# A nanobody against an anti-sigma factor antagonist

The nanobody covers a mostly helical patch on an anti-sigma factor antagonist from Candidatus Marinimicrobia. Serines and an aspartate form a polar region of this surface, beside an aliphatic stretch bordered by arginines.

Target sequence: MKYSHDQVGDTLIFRIEEHRLHTALSVEVKEKLDELLQNKEVKNLLFNLSMVKSIDSSGLSSLLFGRRLIADREGKCLIINPQPKVTSLMRIARLDTVFIIHDDEGSALKSL

Starting nanobody: EVQLVESGGGLVQAGGSLRLSCVASGITNSDGLFAWYRQPPGNERDWVATILGDFTGYADSVKGRFTVSRDNAKNTLYLQMNSLEPEDTATYYCWDILNKIWGQGTLVTVSS

Predicted complex (target, then binder):
């Protein structure tokens, strides 16, 4: 899986650098999030989806899995620059009530 | 055409309970992204609840009274409705969001 991550303070930035966030990739995402979020000092989670063109239910579940791992840490889970198709799906499913959507990582970090 | 079939609607007195079922077949048998919507008489369809794997989300108007769940072995989605009020009167639909498939609907009438 092509991805990158950074930590800024108590915020983990997870960048998915693939066009399709579907079943096979979703398994890898969950495994990597489980590994990275062993660090309990991470309170906030930023998913950068700017390269993701297509997402299915498994892909959405992987984002919710990450959110669940930090749920007891009193932080936020943010989605950065989702493409229109992904944004529309999240809004139709009302997942925009549990994820905060931002245009870029800078604005997202300032909002924390 | 119908791959989603709702049942369990009917007439119930205010304060009562009903459990709606939605049997899914064919197109998706996984932990897909499903929702319950309702259409009150003369109104548009309103979101009630979303389920995706272990995640559930609810409209403010039904929180604490309605519970969505699924039985993967039966490919069945449930909506448990408690403490029903006349304003809950509507045709209830299940929706497979990603496959864009609606059920036929089941009518719930709550009398005072």
């Amino acid at each position: 899986m092509k991805y990158s991550h950074d930590q800024v303070g108590d915020t983990l930035i997870f960048r998915i650098e693939e066009h399709r966030l579907h079943t096979a990739l979703s398994v890898e995402v969950k495994e990597k999030l489980d590994e990275l979020l062993q660090n309990k000092e991470v309170k906030n989670l930023l998913f950068n989806l700017s390269m993701v063109k297509s997402i299915d239910s498994s892909g959405l579940s992987s984002l919710l899995f990450g959110r669940r791992l930090i749920a007891d840490r009193e932080g936020k889970c943010l989605i950065i620059n989702p493409q229109p198709k992904v944004t529309s799906l999240m809004r139709i499913a009302r997942l925009d009530t549990v994820f905060i959507i931002h245009d870029d990582e800078g604005s997202a970090l300032k909002s924390l | 055409e119908v791959q989603l079939v709702e049942s369990g609607g009917g007439l119930v007195q205010a304060g009562g309970s009903l459990r709606l079922s939605c049997v899914a077949s064919g197109i998706t048998n996984s932990d897909g992204l499903f929702a319950w919507y309702r259409q009150p008489p003369g109104n548009e369809r309103d979101w009630v609840a979303t389920i995706l794997g272990d995640f559930t989300g609810y409209a403010d108007s039904v929180k604490g009274r309605f519970t969505v769940s699924r039985d993967n072995a039966k490919n069945t989605l449930y909506l448990q409705m408690n403490s029903l009020e006349p304003e809950d009167t509507a045709t209830y639909y299940c929706w497979d969001i990603l496959n864009k498939i609606w059920g036929q609907g089941t009518l719930v009438t709550v009398s005072s």

Residues are numbered sequentially along each chain, not by an antibody scheme. All structures are predicted, and every shift in binding comes from a computational model scoring them, not from measurement. Each candidate is made from the parent sequence, the best design up to that point, and compared with it.

## CDR1 and the target's serines

The first candidate carries Asp31→Pro in CDR1, and its predicted affinity is higher. Asp31 only grazes target Ser57, whereas the proline packs against Ser57 and Ser58 and makes a backbone hydrogen bond to Ser57. Binder Ser30 gains a backbone hydrogen bond to target Ser58. In CDR3, Ile97 picks up target Ile92 while Leu98 lets go of target Asp56. Proline restricts the backbone and may hold CDR1 in a shape that suits the serines. Pro31 enters the parent sequence.

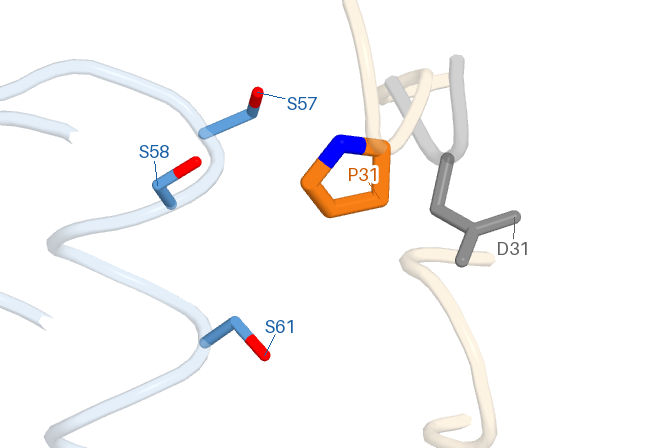
Asp31→Pro beside target Ser57, Ser58 and Ser61, with the old side chain gray, the new one orange and target residues blue. Dashes in these pictures mark polar contacts in a single prediction; the discussion ignores those that don't recur across predictions.

Ser30→Pro/Thr50→Ser, spanning CDR1 and CDR2, scores far below the parent sequence. Beforehand, Ser30 bonds to target Ser58, and Thr50 rests on target Ala93 and hydrogen-bonds to its backbone. Afterwards the model cannot place the nanobody reliably, so there are no new contacts to interpret, and neither change can be blamed alone.

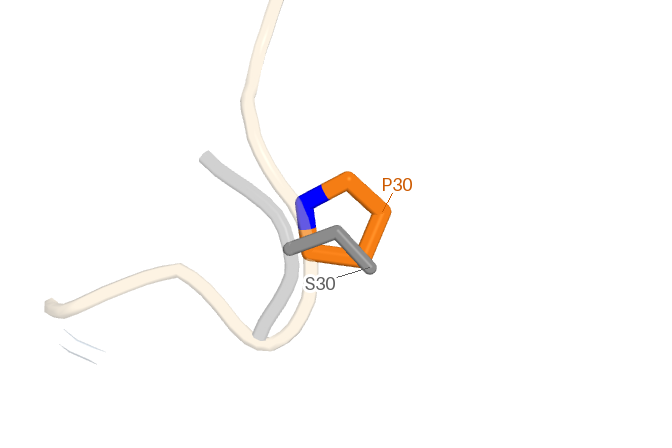
Ser30→Pro, with no target residue near enough to draw.

With Ser30→Leu, the modelled interface deteriorates sharply. The leucine finds no stable partner and the bond to target Ser58 disappears, while neighbouring Pro31 loses both its bond and its packing with target Ser57. A bulky hydrophobic residue here seems to unsettle the loop beyond its own position. Ser30 stays.

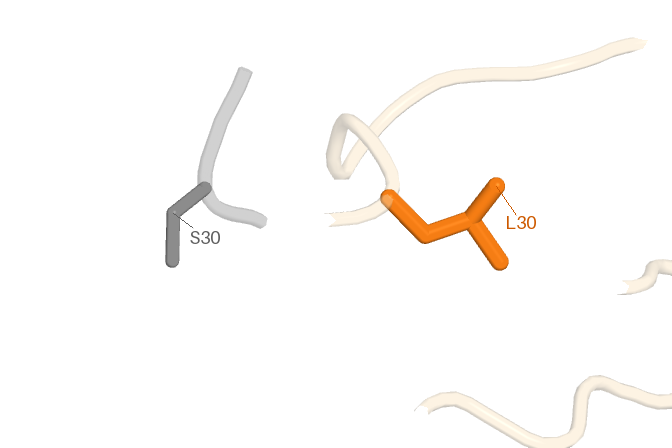
Ser30→Leu, with the old binder laid onto the new pose and no target residue in drawing range.

## Around target Ser57, Leu60 and Leu64

Leu98→Phe in CDR3 is expected to hurt binding. The leucine lies against target Ser57 and Leu89; the ring keeps those neighbours and also reaches Asp56 and Leu60. The wider contact does not explain the decline, though a rigid ring may fit poorly where polar and aliphatic surfaces meet.

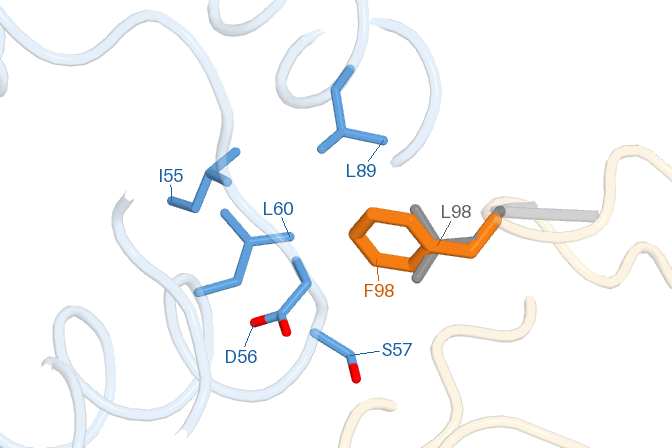
Leu98→Phe among target Ile55, Asp56, Ser57, Leu60 and Leu89.

Predicted affinity is much lower for Phe55→Leu in CDR2. Both side chains touch target Leu64, Leu95 and Val98, and elsewhere binder Ser30 loses its bond to target Ser58. Since position 55 keeps its partners, a plausible reading is that leucine covers this hydrophobic patch less fully than a broad aromatic ring. Phe55 is retained.

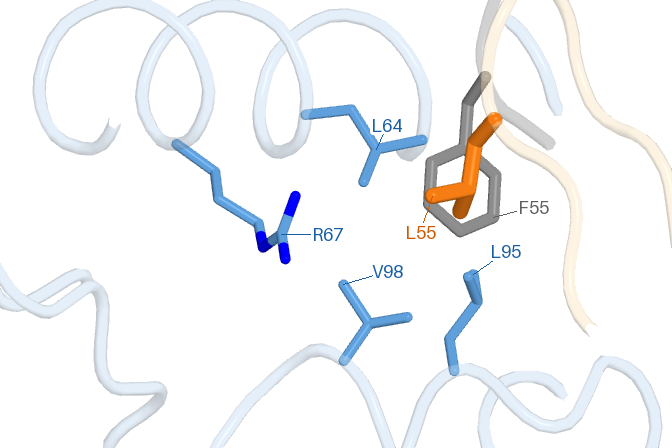
Phe55→Leu facing target Leu64, Arg67, Leu95 and Val98.

Pro31→Asn is inferior by the score. Asparagine preserves the backbone hydrogen bond to target Ser57 but gives up proline's packing against Ser57 and Ser58. The bond from binder Ser30 also goes, although Leu98 regains target Asp56. The backbone bond at position 31 apparently cannot stand in for the ring's shape and stiffness.

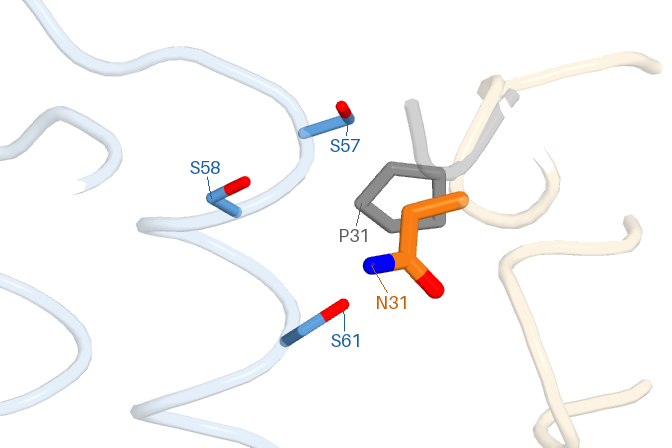
Pro31→Asn next to target Ser57, Ser58 and Ser61.

The candidate with Leu52→Phe in CDR2 scores below the parent sequence. Leu52 already meets target Ser57, Leu60 and Leu64, and phenylalanine adds Ser61. Binder Pro31 also reaches that serine, and binder Leu33 reaches target Leu89. These gains do not account for the result; the larger ring may simply sit less comfortably on the helix.

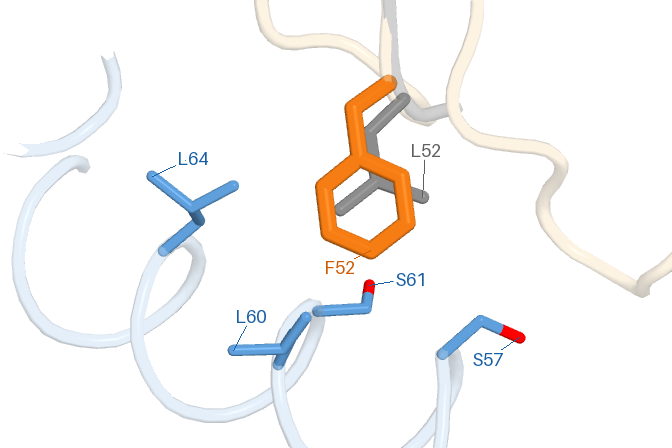
Leu52→Phe against target Ser57, Leu60, Ser61 and Leu64.

## The patch around target Leu95

Thr50→Arg leaves predicted affinity about the same. Arginine keeps the hydrogen bond to the backbone of target Ala93, adds another to that of Arg94, and packs against Leu95 instead of Ala93. Meanwhile binder Phe55 trades target Leu95 and Val98 for Arg68, and binder Ile97 leaves target Ala93. The polar gain may be offset by disturbed hydrophobic packing. The change is not carried forward.

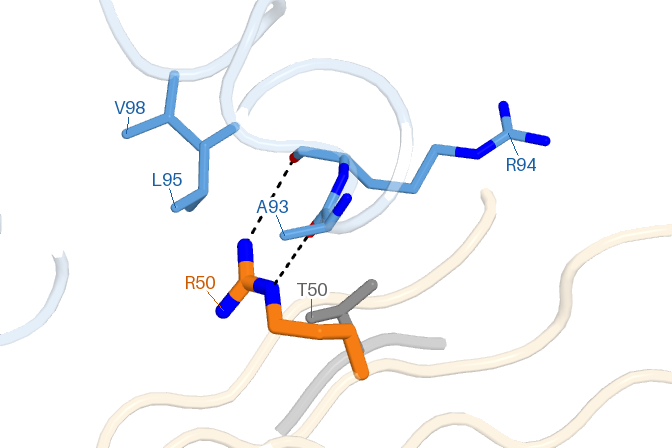
Thr50→Arg near target Ala93, Arg94, Leu95 and Val98.

Phe55→Tyr/Leu98→Val scores roughly level with the parent sequence. Tyrosine covers target Leu64, Leu95 and Val98 as phenylalanine does. The shorter valine loses target Leu89 and only brushes Ser57, and binder Ser30 no longer bonds to target Ser58. This fits a preference for an aromatic ring at position 55, though the changes could mask each other. Neither is kept.

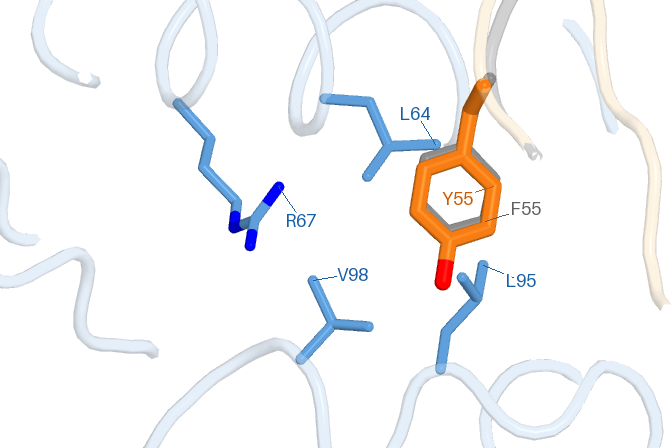
Phe55→Tyr with target Leu64, Arg67, Leu95 and Val98.

## Along CDR1

Predicted affinity is far lower after Pro31→Leu. Proline's packing and backbone bond at the target serines give way to no lasting contact at all, and binder Ser30 loses its bond too. Hydrophobicity alone is therefore unlikely to be proline's advantage; its compact, constrained ring is the likelier reason.

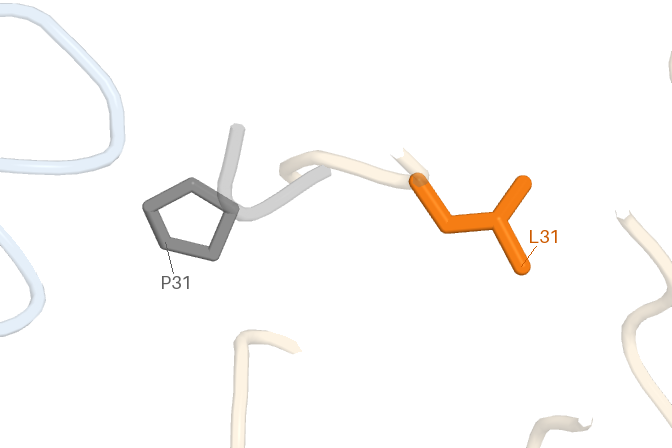
Pro31→Leu, with the old binder superimposed on the new pose and no target residue close enough to show.

Leu33→Phe is expected to hurt considerably. Leu33 touches only target Ala93, while the ring spreads to Ser57, Leu60 and Leu95 as well, and binder Ile97 comes away from target Ile92. Other binder residues already cover the surface the ring reaches, so it may be crowding them. The parent sequence keeps Leu33.

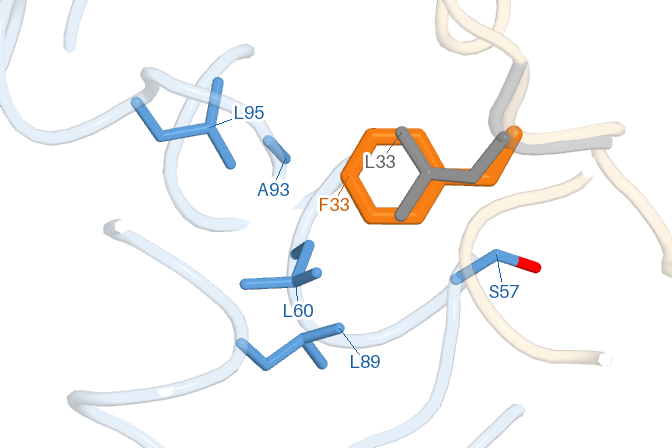
Leu33→Phe amid target Ser57, Leu60, Leu89, Ala93 and Leu95.

## CDR2 and CDR1, from target Ala93 to the serines

With Thr50→Val/Gly53→Asp, both in CDR2, the modelled interface improves. Valine resembles threonine in shape but lacks its hydroxyl, so it gives up the hydrogen bond to target Ala93 while packing against Ala93 and Arg94. Where Gly53 has no consistent contact, the aspartate hydrogen-bonds to target Ser61, whose hydroxyl is a natural partner for a carboxylate. Binder Ile97 loses touch with target Ala93. The credit cannot be divided between the changes, and both join the parent sequence.

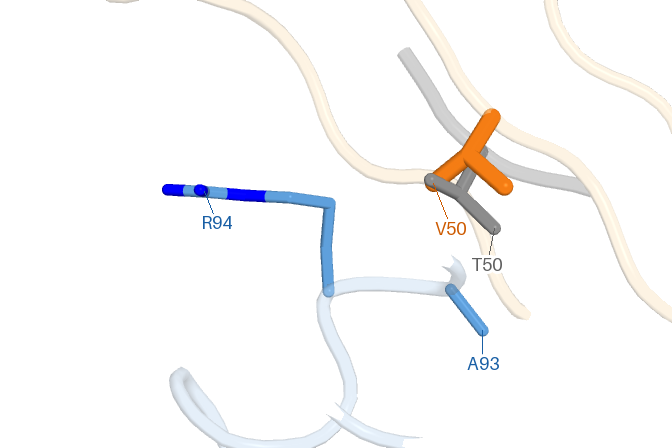
Thr50→Val alongside target Ala93 and Arg94.

Ser30→Glu/Pro31→Gly scores below this updated parent sequence. The backbone bonds to target Ser57 and Ser58 vanish, leaving Glu30 skimming target Asp56 and Ser57, and Gly31 scarcely meeting Ser57. Glycine may loosen the loop, and glutamate may be repelled by the aspartate, but this candidate cannot separate the effects.

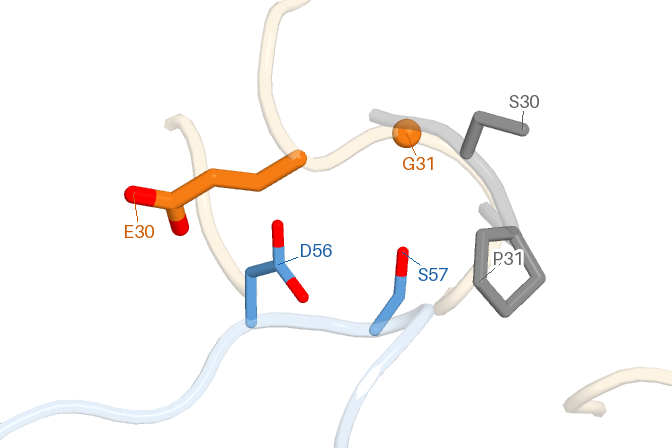
Ser30→Glu/Pro31→Gly by target Asp56 and Ser57, with the old binder laid onto the new pose.

Pro31→Gly on its own lowers predicted affinity. Glycine holds the backbone bond to target Ser57 but has no side chain to pack, and binder Ser30 loses its bond to target Ser58. Removing proline is thus costly even without the glutamate, again suggesting that a stiff, closely fitting loop matters.

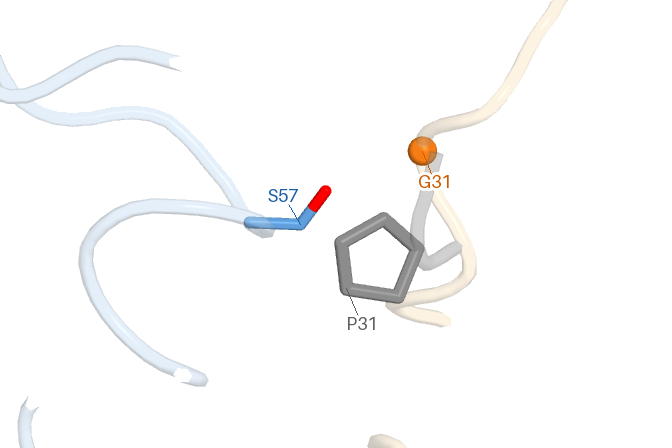
Pro31→Gly near target Ser57, with the old binder overlaid on the new pose.

By the score, Asp53→Ile is markedly inferior. The isoleucine side chain cannot hydrogen-bond and makes only glancing contact with target Ser61. This supports a polar partner for that serine, although the branched bulk may carry its own penalty, so it does not show how much aspartate gains over the original glycine.

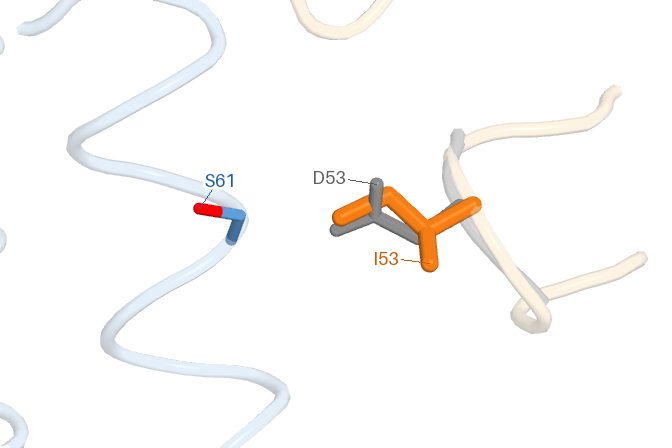
Asp53→Ile opposite target Ser61.

Ser30→Asn makes little difference to predicted affinity. The backbone bond to target Ser58 is lost, and asparagine only lightly touches Ser57 and Ser58. That bond therefore looks dispensable, and its loss is probably not the main reason other candidates score poorly. A small polar residue may be enough here. Ser30 remains in the parent sequence.

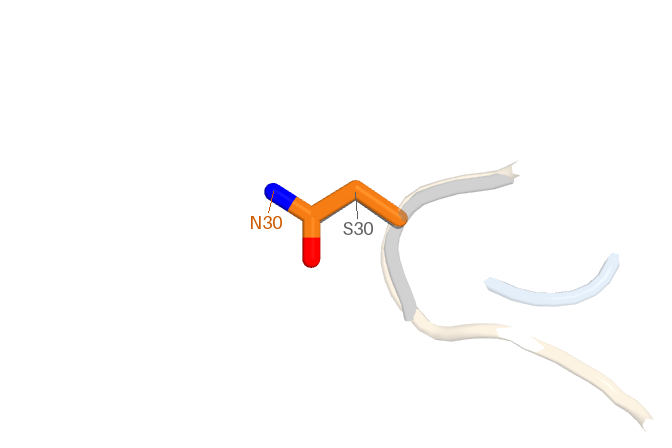
Ser30→Asn, with no target residue sufficiently close to be drawn.

## CDR3 between target Asp56 and Leu89

The modelled interface deteriorates with Leu98→Thr. In the current parent sequence, the leucine rests against target Asp56, Ser57 and Leu89; threonine replaces that packing with a hydrogen bond to Ser57. Binder Pro31 shifts its packing from target Ser57 to Ser61, and binder Ser30 loses its bond. The new polar contact apparently does not make up for the lost packing.

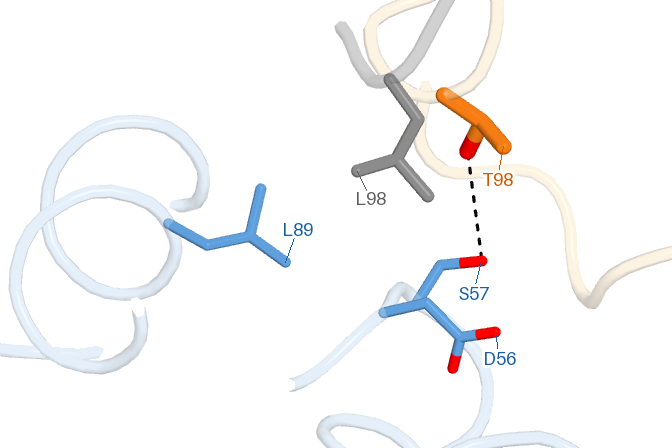
Leu98→Thr with target Asp56, Ser57 and Leu89.

Leu98→Met scores above the parent sequence. Methionine meets the same target residues, Asp56, Ser57 and Leu89, while binder Pro31 adds target Ser61. The contacts say little about why, but an unbranched, flexible side chain may settle into this boundary more easily than leucine or a rigid ring. Met98 is carried forward.

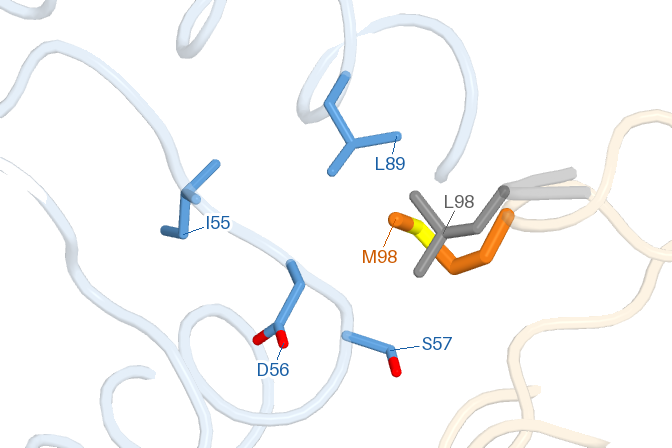
Leu98→Met beside target Ile55, Asp56, Ser57 and Leu89.

## The whole interface

The best design overall carries Asp31→Pro/Thr50→Val/Gly53→Asp/Leu98→Met. Its predicted affinity is far higher than that of the starting nanobody, and its interface is modelled with confidence.

Final sequence: EVQLVESGGGLVQAGGSLRLSCVASGITNSPGLFAWYRQPPGNERDWVAVILDDFTGYADSVKGRFTVSRDNAKNTLYLQMNSLEPEDTATYYCWDIMNKIWGQGTLVTVSS

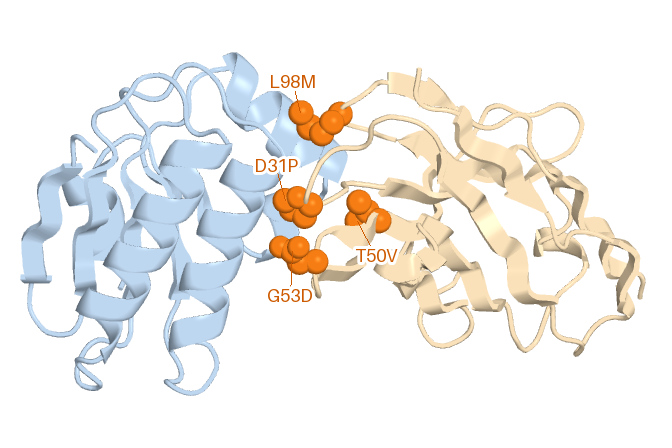
The final complex, with the target pale blue, the binder pale orange and side chains that differ from the start as orange spheres.

On the target's aliphatic surface, the predictions favor hydrophobic residues of well-matched size. That means an aromatic ring at binder position 55 over target Leu64, Leu95 and Val98, with leucine rather than phenylalanine at 33 and 52. Methionine is the best residue tried at 98. Position 50 appears more tolerant, and valine serves there alongside Asp53. Binder Trp47 lies against target Arg94, binder Trp95 and Ile97 cover target Ile92, and binder Asp54 forms a salt bridge with target Arg68, but no candidate tests these positions.

Along the target's serines, the predictions favor proline at binder position 31, a small polar residue at 30, and aspartate at 53 to pair with target Ser61. They disfavor leucine at 30 or 31, glycine or asparagine in place of the proline, isoleucine at 53, leucine at 55, and threonine or phenylalanine at 98. They also caution against adding bulk just to touch more of the target: every leucine-to-phenylalanine change tried here widens the contact yet lowers predicted affinity.